# Minibinder design against an NADPH-dependent FMN reductase-like protein

The target is an NADPH-dependent FMN reductase-like domain-containing protein from Actinomycetota.

Target sequence: MAVLLVVHHSPGPSLGAMLEQVLVGADAAGITGVEIRSVDALNAHASMVQAADGIILGTPANLGYMSGALKHFFDTTYNECLGATDSMPYGVFIHGESDTSGALLGITKIVTGLRWRLAQPDLSCIGAPDQSMLEACWELGAAMAAGLMDLPQA

Starting binder sequence: NKIVEEKEKLLEEIRAIIIELNKYANKGERNDWQQSFLVLQLKLAQYIKEMEEAKSEEEKEEVEERMEKSKEKLEKAKKELKEELERREREAQ

Predicted structure:
């Protein structure tokens, strides 16, 4: 049983809607052998990451950076994950009012140090998510979860 | 249930494509084409489920529109794959 871990901090309705679609996509019909574990960043710890086969990170872009909750997750888990989680496939979804680039850059620097691998295009949403963005969030969840299951056999 | 049967045939077509693409995958690795077709397969399977569960004509129409968009993406992906495989065959000769 593969594990997809979703670490998020979703205090507002826009990021909450995006998270919902990520989780629905990750649980899509046809995905087998993958367990979805969703946890708020303030409650996530290193053993959860070490047990995961893939990870999705969700954050608002607060004041030009990732949320304090997600940063705290990294601060408290980085040393125990270093060397233990190499090649972790990851995905990212970010919501902001005007600029998400600082949050994305901050995440990218940290996960590069952890030697994680970007498995899906990162998603950045400015303002209220439209239907196209919600569909992309579904696709992120589905693609990350599907990436952990076996391919069909002949 | 003609629409559902048609889309289930598309799911089997996608499955066959993914299996054939094993020839072009690195050992133990999935290639980008396989990932793209797998996501399309998952979307179509989800829409078939939603069509079966739809209770109003509005819900059915919304699902049908999404299914048609997914079919268009599938045909585009198949065309691009065919063109790339033909290019590789010419270069290997």
């Amino acid at each position: 049983m593969a594990v997809l871990l979703v670490v998020h901090h979703s205090p507002g309705p826009s990021l909450g809607a995006m998270l919902e679609q990520v989780l629905v996509g990750a649980d899509a019909a046809g995905i087998t052998g993958v367990e979805i574990r969703s946890v708020d960043a303030l409650n996530a710890h290193a053993s959860m990451v070490q047990a995961a086969d893939g990870i999705i990170l969700g954050t608002p872009a607060n004041l030009g950076y990732m949320s304090g909750a997600l940063k705290h997750f990294f601060d408290t888990t980085y040393n125990e994950c270093l060397g233990a989680t190499d090649s972790m496939p990851y995905g990212v979804f970010i919501h902001g009012e005007s600029d998400t680039s600082g949050a994305l850059l901050g995440i990218t620097k940290i996960v590069t140090g952890l030697r994680w691998r970007l498995a899906q295009p990162d998603l950045s949403c400015i303002g209220a998510p439209d239907q196209s963005m919600l569909e992309a969030c579904w696709e992120l969840g589905a693609a990350m979860a599907a990436g952990l299951m076996d391919l069909p056999q002949a | 249930n003609k629409i559902v049967e048609e889309k289930e045939k598309l799911l089997e077509e996608i499955r066959a494509i993914i299996i054939e693409l094993n020839k072009y995958a690195n050992k133990g690795e999935r290639n980008d084409w396989q990932q793209s077709f797998l996501v399309l397969q998952l979307k179509l399977a989800q829409y078939i489920k939603e069509m079966e569960e739809a209770k109003s004509e509005e819900e059915k129409e919304e699902v049908e529109e999404r299914m048609e968009k997914s079919k268009e993406k599938l045909e585009k992906a198949k065309k691009e794959l065919k063109e790339e495989l033909e290019r590789r065959e010419r270069e290997a000769q």

All structures and binding effects here are computed, and none has been tested by experiment.

## 1. R15Q and A45S

R15Q and A45S together are predicted to leave binding about the same. In the binder's first helix, R15 rests against target P152 and hydrogen bonds to the backbone of Q153, whereas the shorter glutamine only grazes P152. In the second helix, serine gives up the faint contact of A45 with target A29. These contacts therefore seem dispensable. The starting design remains the parent sequence, meaning the best so far, on which the next variant is built.

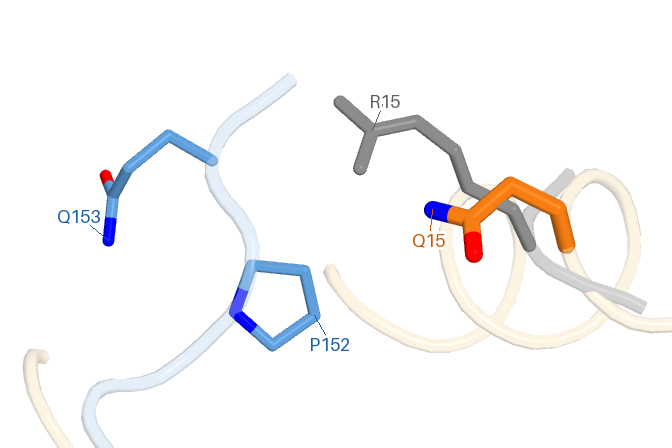
R15Q beside target P152 and Q153, with the old side chain in gray, the new one in orange and target residues in blue. Here and below, any dashes link polar atoms that lie close in one sampled model; the discussion ignores those that don't recur across predictions.

## 2. Q34I and K73H

This pair is predicted to impair binding severely. Binder Q34, in the second helix, lies against target L151, while K73, in the third, has no stable target contact. Isoleucine might seem a natural partner for leucine, but the variant yields no reliable bound structure, leaving the cause unclear. Both edits are dropped.

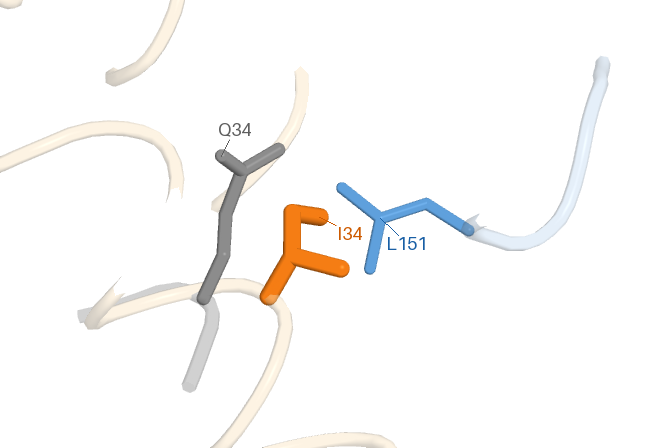
Q34I near target L151, with the variant superimposed on the parent's pose.

## 3. L42Y and K43L

With L42Y and K43L, predicted binding diminishes sharply. In the parent sequence, binder L42 sits against target loop residues G30 and I31, and K43 lies along target W138 and E139, forming a salt bridge with the latter. The variant cannot be placed on the target with confidence. Leucine cannot supply that salt bridge, and tyrosine may crowd the loop, so either edit could be responsible. Neither is kept.

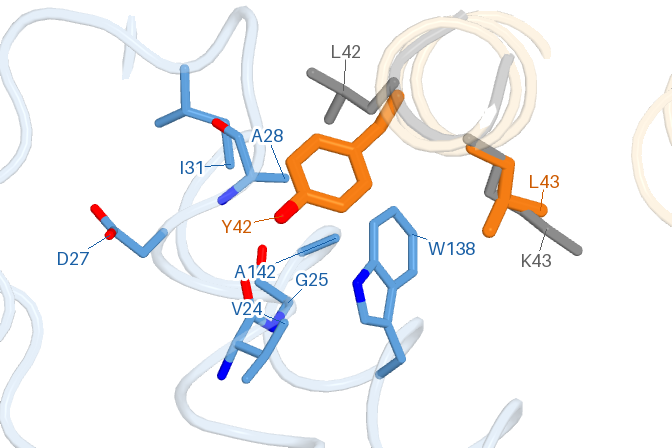
L42Y and K43L superimposed on the parent's pose, near target A28, I31, W138 and A142.

## 4. Q34T and Q35V

Q34T and Q35V are predicted to improve binding. Threonine preserves the contact with target L151. At binder position 35, glutamine's hydrogen bond to the backbone of target A143 gives way to valine packing against A146 and G147. Alanine and glycine leave this face of the target helix flat and exposed, which plausibly suits a compact nonpolar side chain.

The binder also shifts. Its R15 and I18 leave target P152, while V39 reaches target A142, and K43 and Y47 engage target E135, the tyrosine through a hydrogen bond. The gain cannot be assigned to one edit, and both enter the parent sequence.

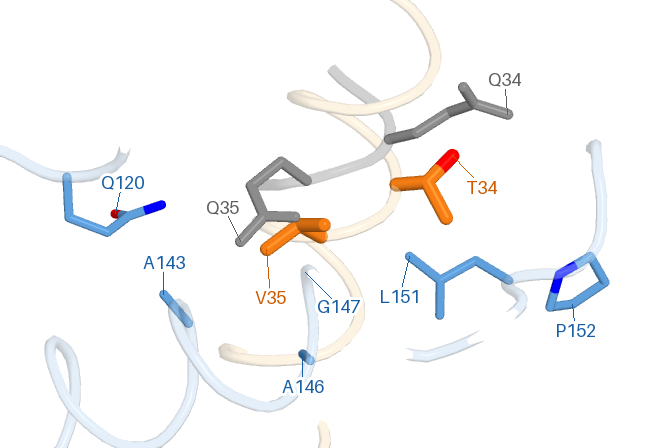
Q35V and Q34T alongside target A143, A146, G147 and L151.

## 5. A16Q and E89K

No appreciable change in binding is predicted for A16Q with E89K. These positions, in the binder's first and third helices, make no lasting contact with the target before or after editing. Binder K43 gains salt bridges to target E135 and E139, but without an evident benefit. The parent sequence is unchanged.

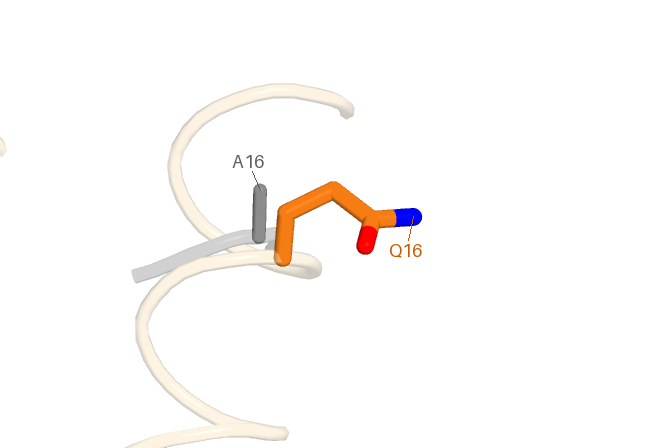
A16Q, with no target residue close enough to be drawn.

## 6. A16Q and N31H

Combining A16Q with N31H is predicted to boost binding. Binder Q16 again stays clear of the target. N31, in the second helix, only brushes target Q153, whereas histidine packs against target G147 and hydrogen bonds to its backbone. Glycine leaves the backbone accessible at the end of this target helix, and an imidazole ring can offer it both a flat surface and a hydrogen bond donor.

Since A16Q brought no gain in the previous variant, N31H is the likely source of the improvement. Both edits are carried forward.

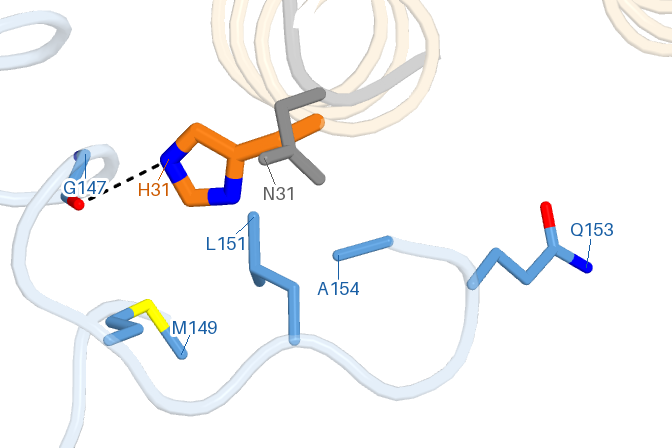
N31H near target G147, M149, L151 and Q153.

## 7. L42F and R66Y

A large loss of binding is predicted for L42F with R66Y. Phenylalanine keeps the leucine's contacts with target G30 and I31 and adds M149. In the binder's third helix, R66 touches target Q131 and forms a salt bridge with E135, and tyrosine does neither.

The binder moves, gaining contacts with target A146, P152 and A154 but pulling H31 off target G147 and T34 off target L151. The bulkier ring at 42, the missing charge at 66, or both may displace it. The variant is discarded.

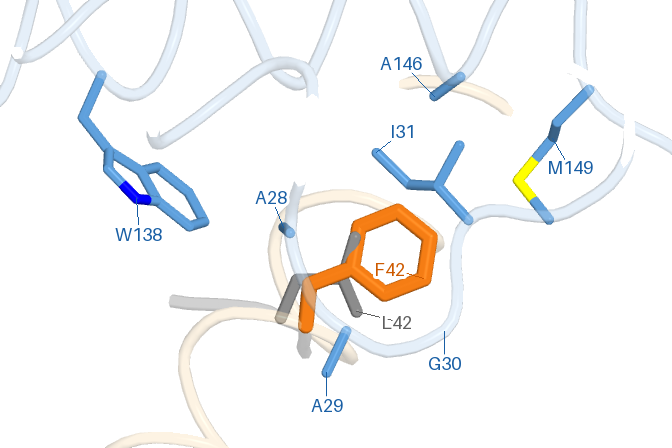
L42F among target G30, I31, W138 and M149.

## 8. K27W and V39I

K27W and V39I are predicted to diminish binding greatly. Binder position 27 has no stable target contact as lysine or tryptophan. V39 sits against E139, A142 and A143 on the target helix, and isoleucine retains only the alanines. Binder H31 also loses its hydrogen bond to target G147, and V35 loses target A143.

The extra carbon at 39 may hold the helices slightly apart, although an effect of the tryptophan cannot be excluded. The parent sequence stays as it is.

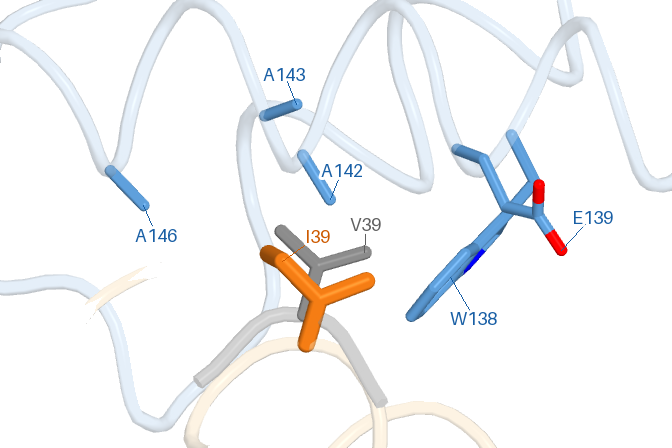
V39I facing target E139, A142 and A143.

## 9. L38Y and L42K

Together, L38Y and L42K are predicted to impair binding heavily. In the parent sequence, binder L38 lightly touches target A146, M149 and L151, and L42 covers target G30 and I31. No dependable pose emerges for the variant. The edits bring a hydroxyl and a positive charge to a largely nonpolar surface, where burying either could be costly. Neither is adopted.

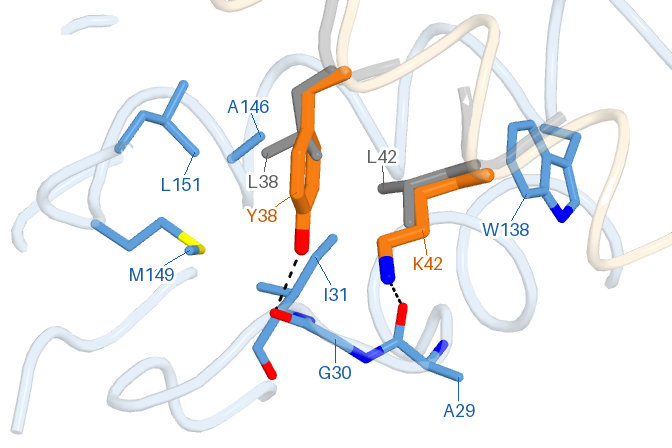
L42K and L38Y near target G30, I31, A146, M149 and L151.

## 10. H31N and V39G

Predicted binding falls steeply with H31N and V39G. The variant has no convincing placement on the target. H31N removes the binder histidine that bonds to target G147, but earlier designs dock with asparagine there, so V39G is the stronger suspect. Glycine removes the side chain that meets target A142 and A143 and may also destabilize the binder's helix. Both edits are set aside.

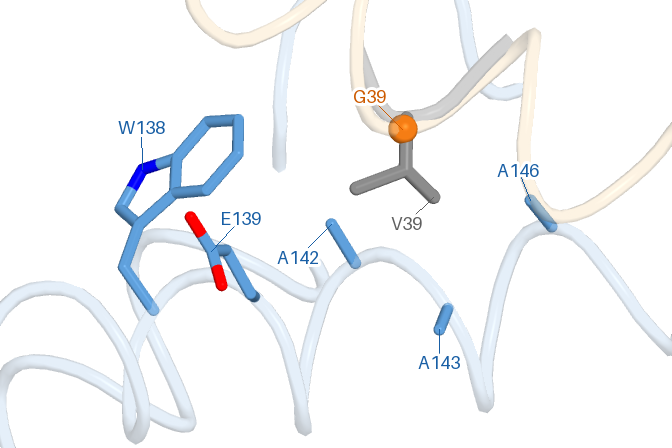
V39G superimposed on the parent's pose, opposite target E139, A142 and A143.

## 11. T34I and V39L

T34I with V39L is predicted to diminish binding substantially. Binder I34 touches target L151, as threonine does. L39 keeps target A142 and A143 but loses E139, and binder V35 comes away from target A143. New contacts with target A28, M149 and L151 do not compensate.

The losses around 39 resemble those seen with V39I, suggesting that anything larger than valine fits poorly here. Isoleucine at 34 also appears in variant 2, however, and may share the blame. The edits are not retained.

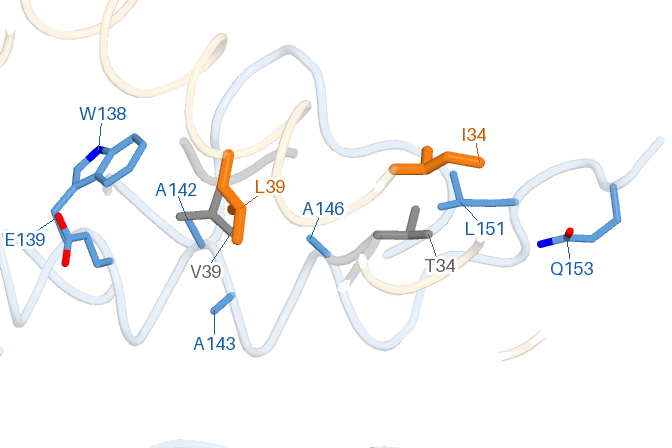
V39L and T34I beside target E139, A142, A143 and L151.

## 12. L38F and E89K

L38F and E89K are predicted to improve binding. Where binder L38 only skims target A146, M149 and L151, phenylalanine packs against all of them. Its broad ring appears to fill a nonpolar space that leucine leaves partly empty. The similar tyrosine in variant 9 may have been undermined by its hydroxyl or by the accompanying L42K.

Binder K43 also gains packing and a salt bridge with target E139. K89 makes no stable target contact and brought no gain in variant 5, so L38F probably accounts for the benefit. Both edits join the parent sequence.

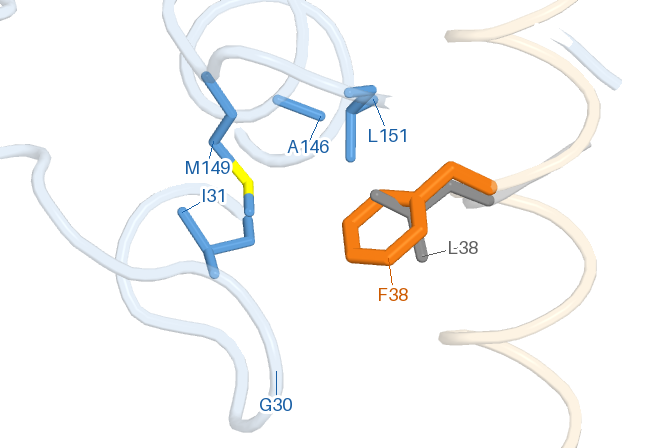
L38F beside target A146, M149 and L151.

## 13. K7N and Q41K

Binding is predicted to be essentially unaffected by K7N and Q41K. Neither binder position, in the first and second helices respectively, engages the target in either form. Although 41 neighbors L42, changing its charge seems to matter little. The parent sequence is retained.

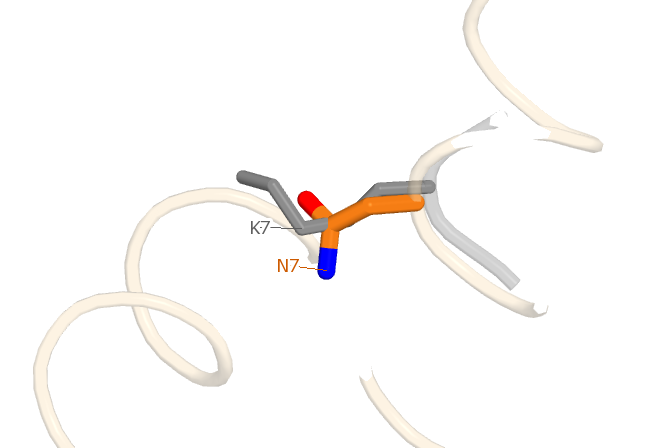
K7N, with no target residue near enough to be shown.

## 14. I18V and S70N

With I18V and S70N, predicted binding holds roughly steady. Binder position 18 only grazes target A154 as either isoleucine or valine, and position 70 stays out of contact. Binder K43 loses its packing and salt bridge with target E139 at no clear cost, which suggests, as variant 5 does, that this pairing is not decisive. Neither edit is carried forward.

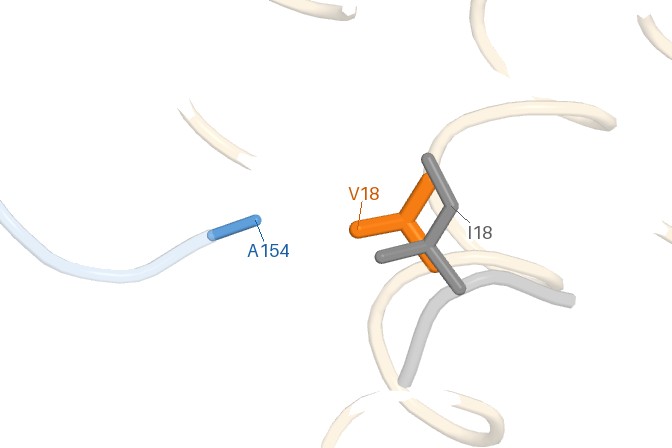
I18V near target A154.

## 15. R30F and V35I

These edits are predicted to impair binding. Binder F30 rests against target Q153, as the arginine does. Isoleucine at 35 keeps target A143 and G147 but loses A146. Binder H31 loses both its packing and its hydrogen bond with target G147, and K43 no longer packs against target E139.

A larger side chain at 35 may lift the neighboring histidine away, though R30F, directly beside H31, could also disturb it. The variant is dropped.

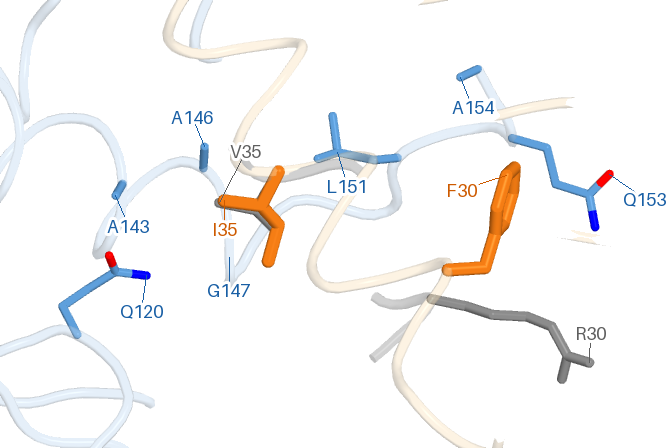
V35I and R30F near target A143, A146, G147 and Q153.

## 16. L42M and R66K

L42M and R66K are predicted to diminish binding sharply. Methionine keeps target I31 but exchanges G30 for W138, while lysine at binder position 66 preserves the contact with target Q131. Leucine's branched shape may fit the target loop better than a flexible methionine, but these modest contact changes do not explain so large a loss. The parent sequence stands.

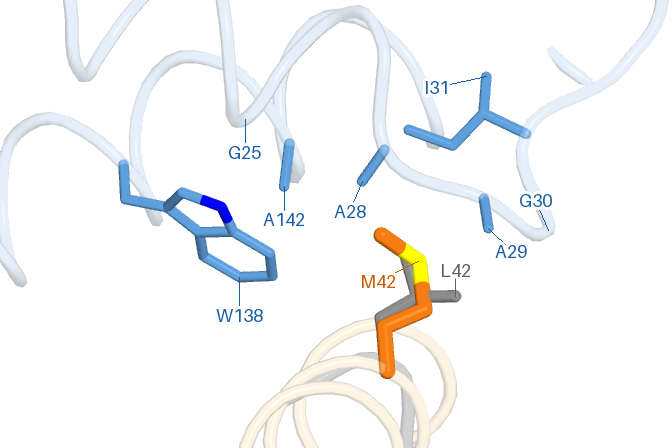
L42M among target G30, I31, W138 and A142.

## The best design

Variant 12 is the best overall. It carries A16Q, N31H, Q34T, Q35V, L38F and E89K, has a confidently modeled interface, and is predicted to bind far better than the starting design.

Final binder sequence: NKIVEEKEKLLEEIRQIIIELNKYANKGERHDWTVSFFVLQLKLAQYIKEMEEAKSEEEKEEVEERMEKSKEKLEKAKKELKEELERRKREAQ

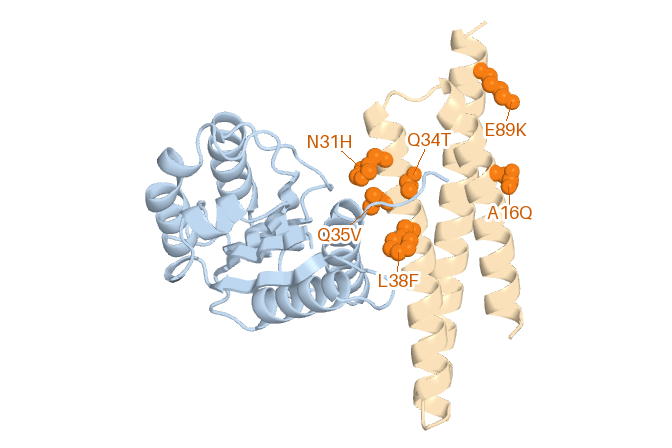
The whole final complex, with the target in pale blue, the binder in pale orange and side chains that differ from the start as orange spheres.

## What the predictions favor

The binder's second helix carries most of the interface. Against the flat target surface of A142, A143, A146 and G147, the predictions favor compact valines at binder positions 35 and 39. Beside them, they favor histidine at 31 to hydrogen bond with the target G147 backbone, threonine at 34 against target L151, and phenylalanine at 38 to fill the space by target A146, M149 and L151. Leucine at 42 is the preferred partner for target G30 and I31.

Long polar side chains line the edges: binder R30 meets target Q153, K43 and Q46 meet target W138, and R66 meets target Q131. Variants that replace K43 or R66 fare poorly, although the salt bridge from K43 to target E139 comes and goes with little predicted effect.

The predictions argue against larger side chains at binder positions 35 and 39, glycine at 39, isoleucine at 34, and aromatic, charged or methionine replacements for L42. Each of these was tried alongside another edit, so the individual penalties are inferred. Edits at the peripheral binder positions 7, 15, 16, 18, 41, 45, 70 and 89 appear to make little difference.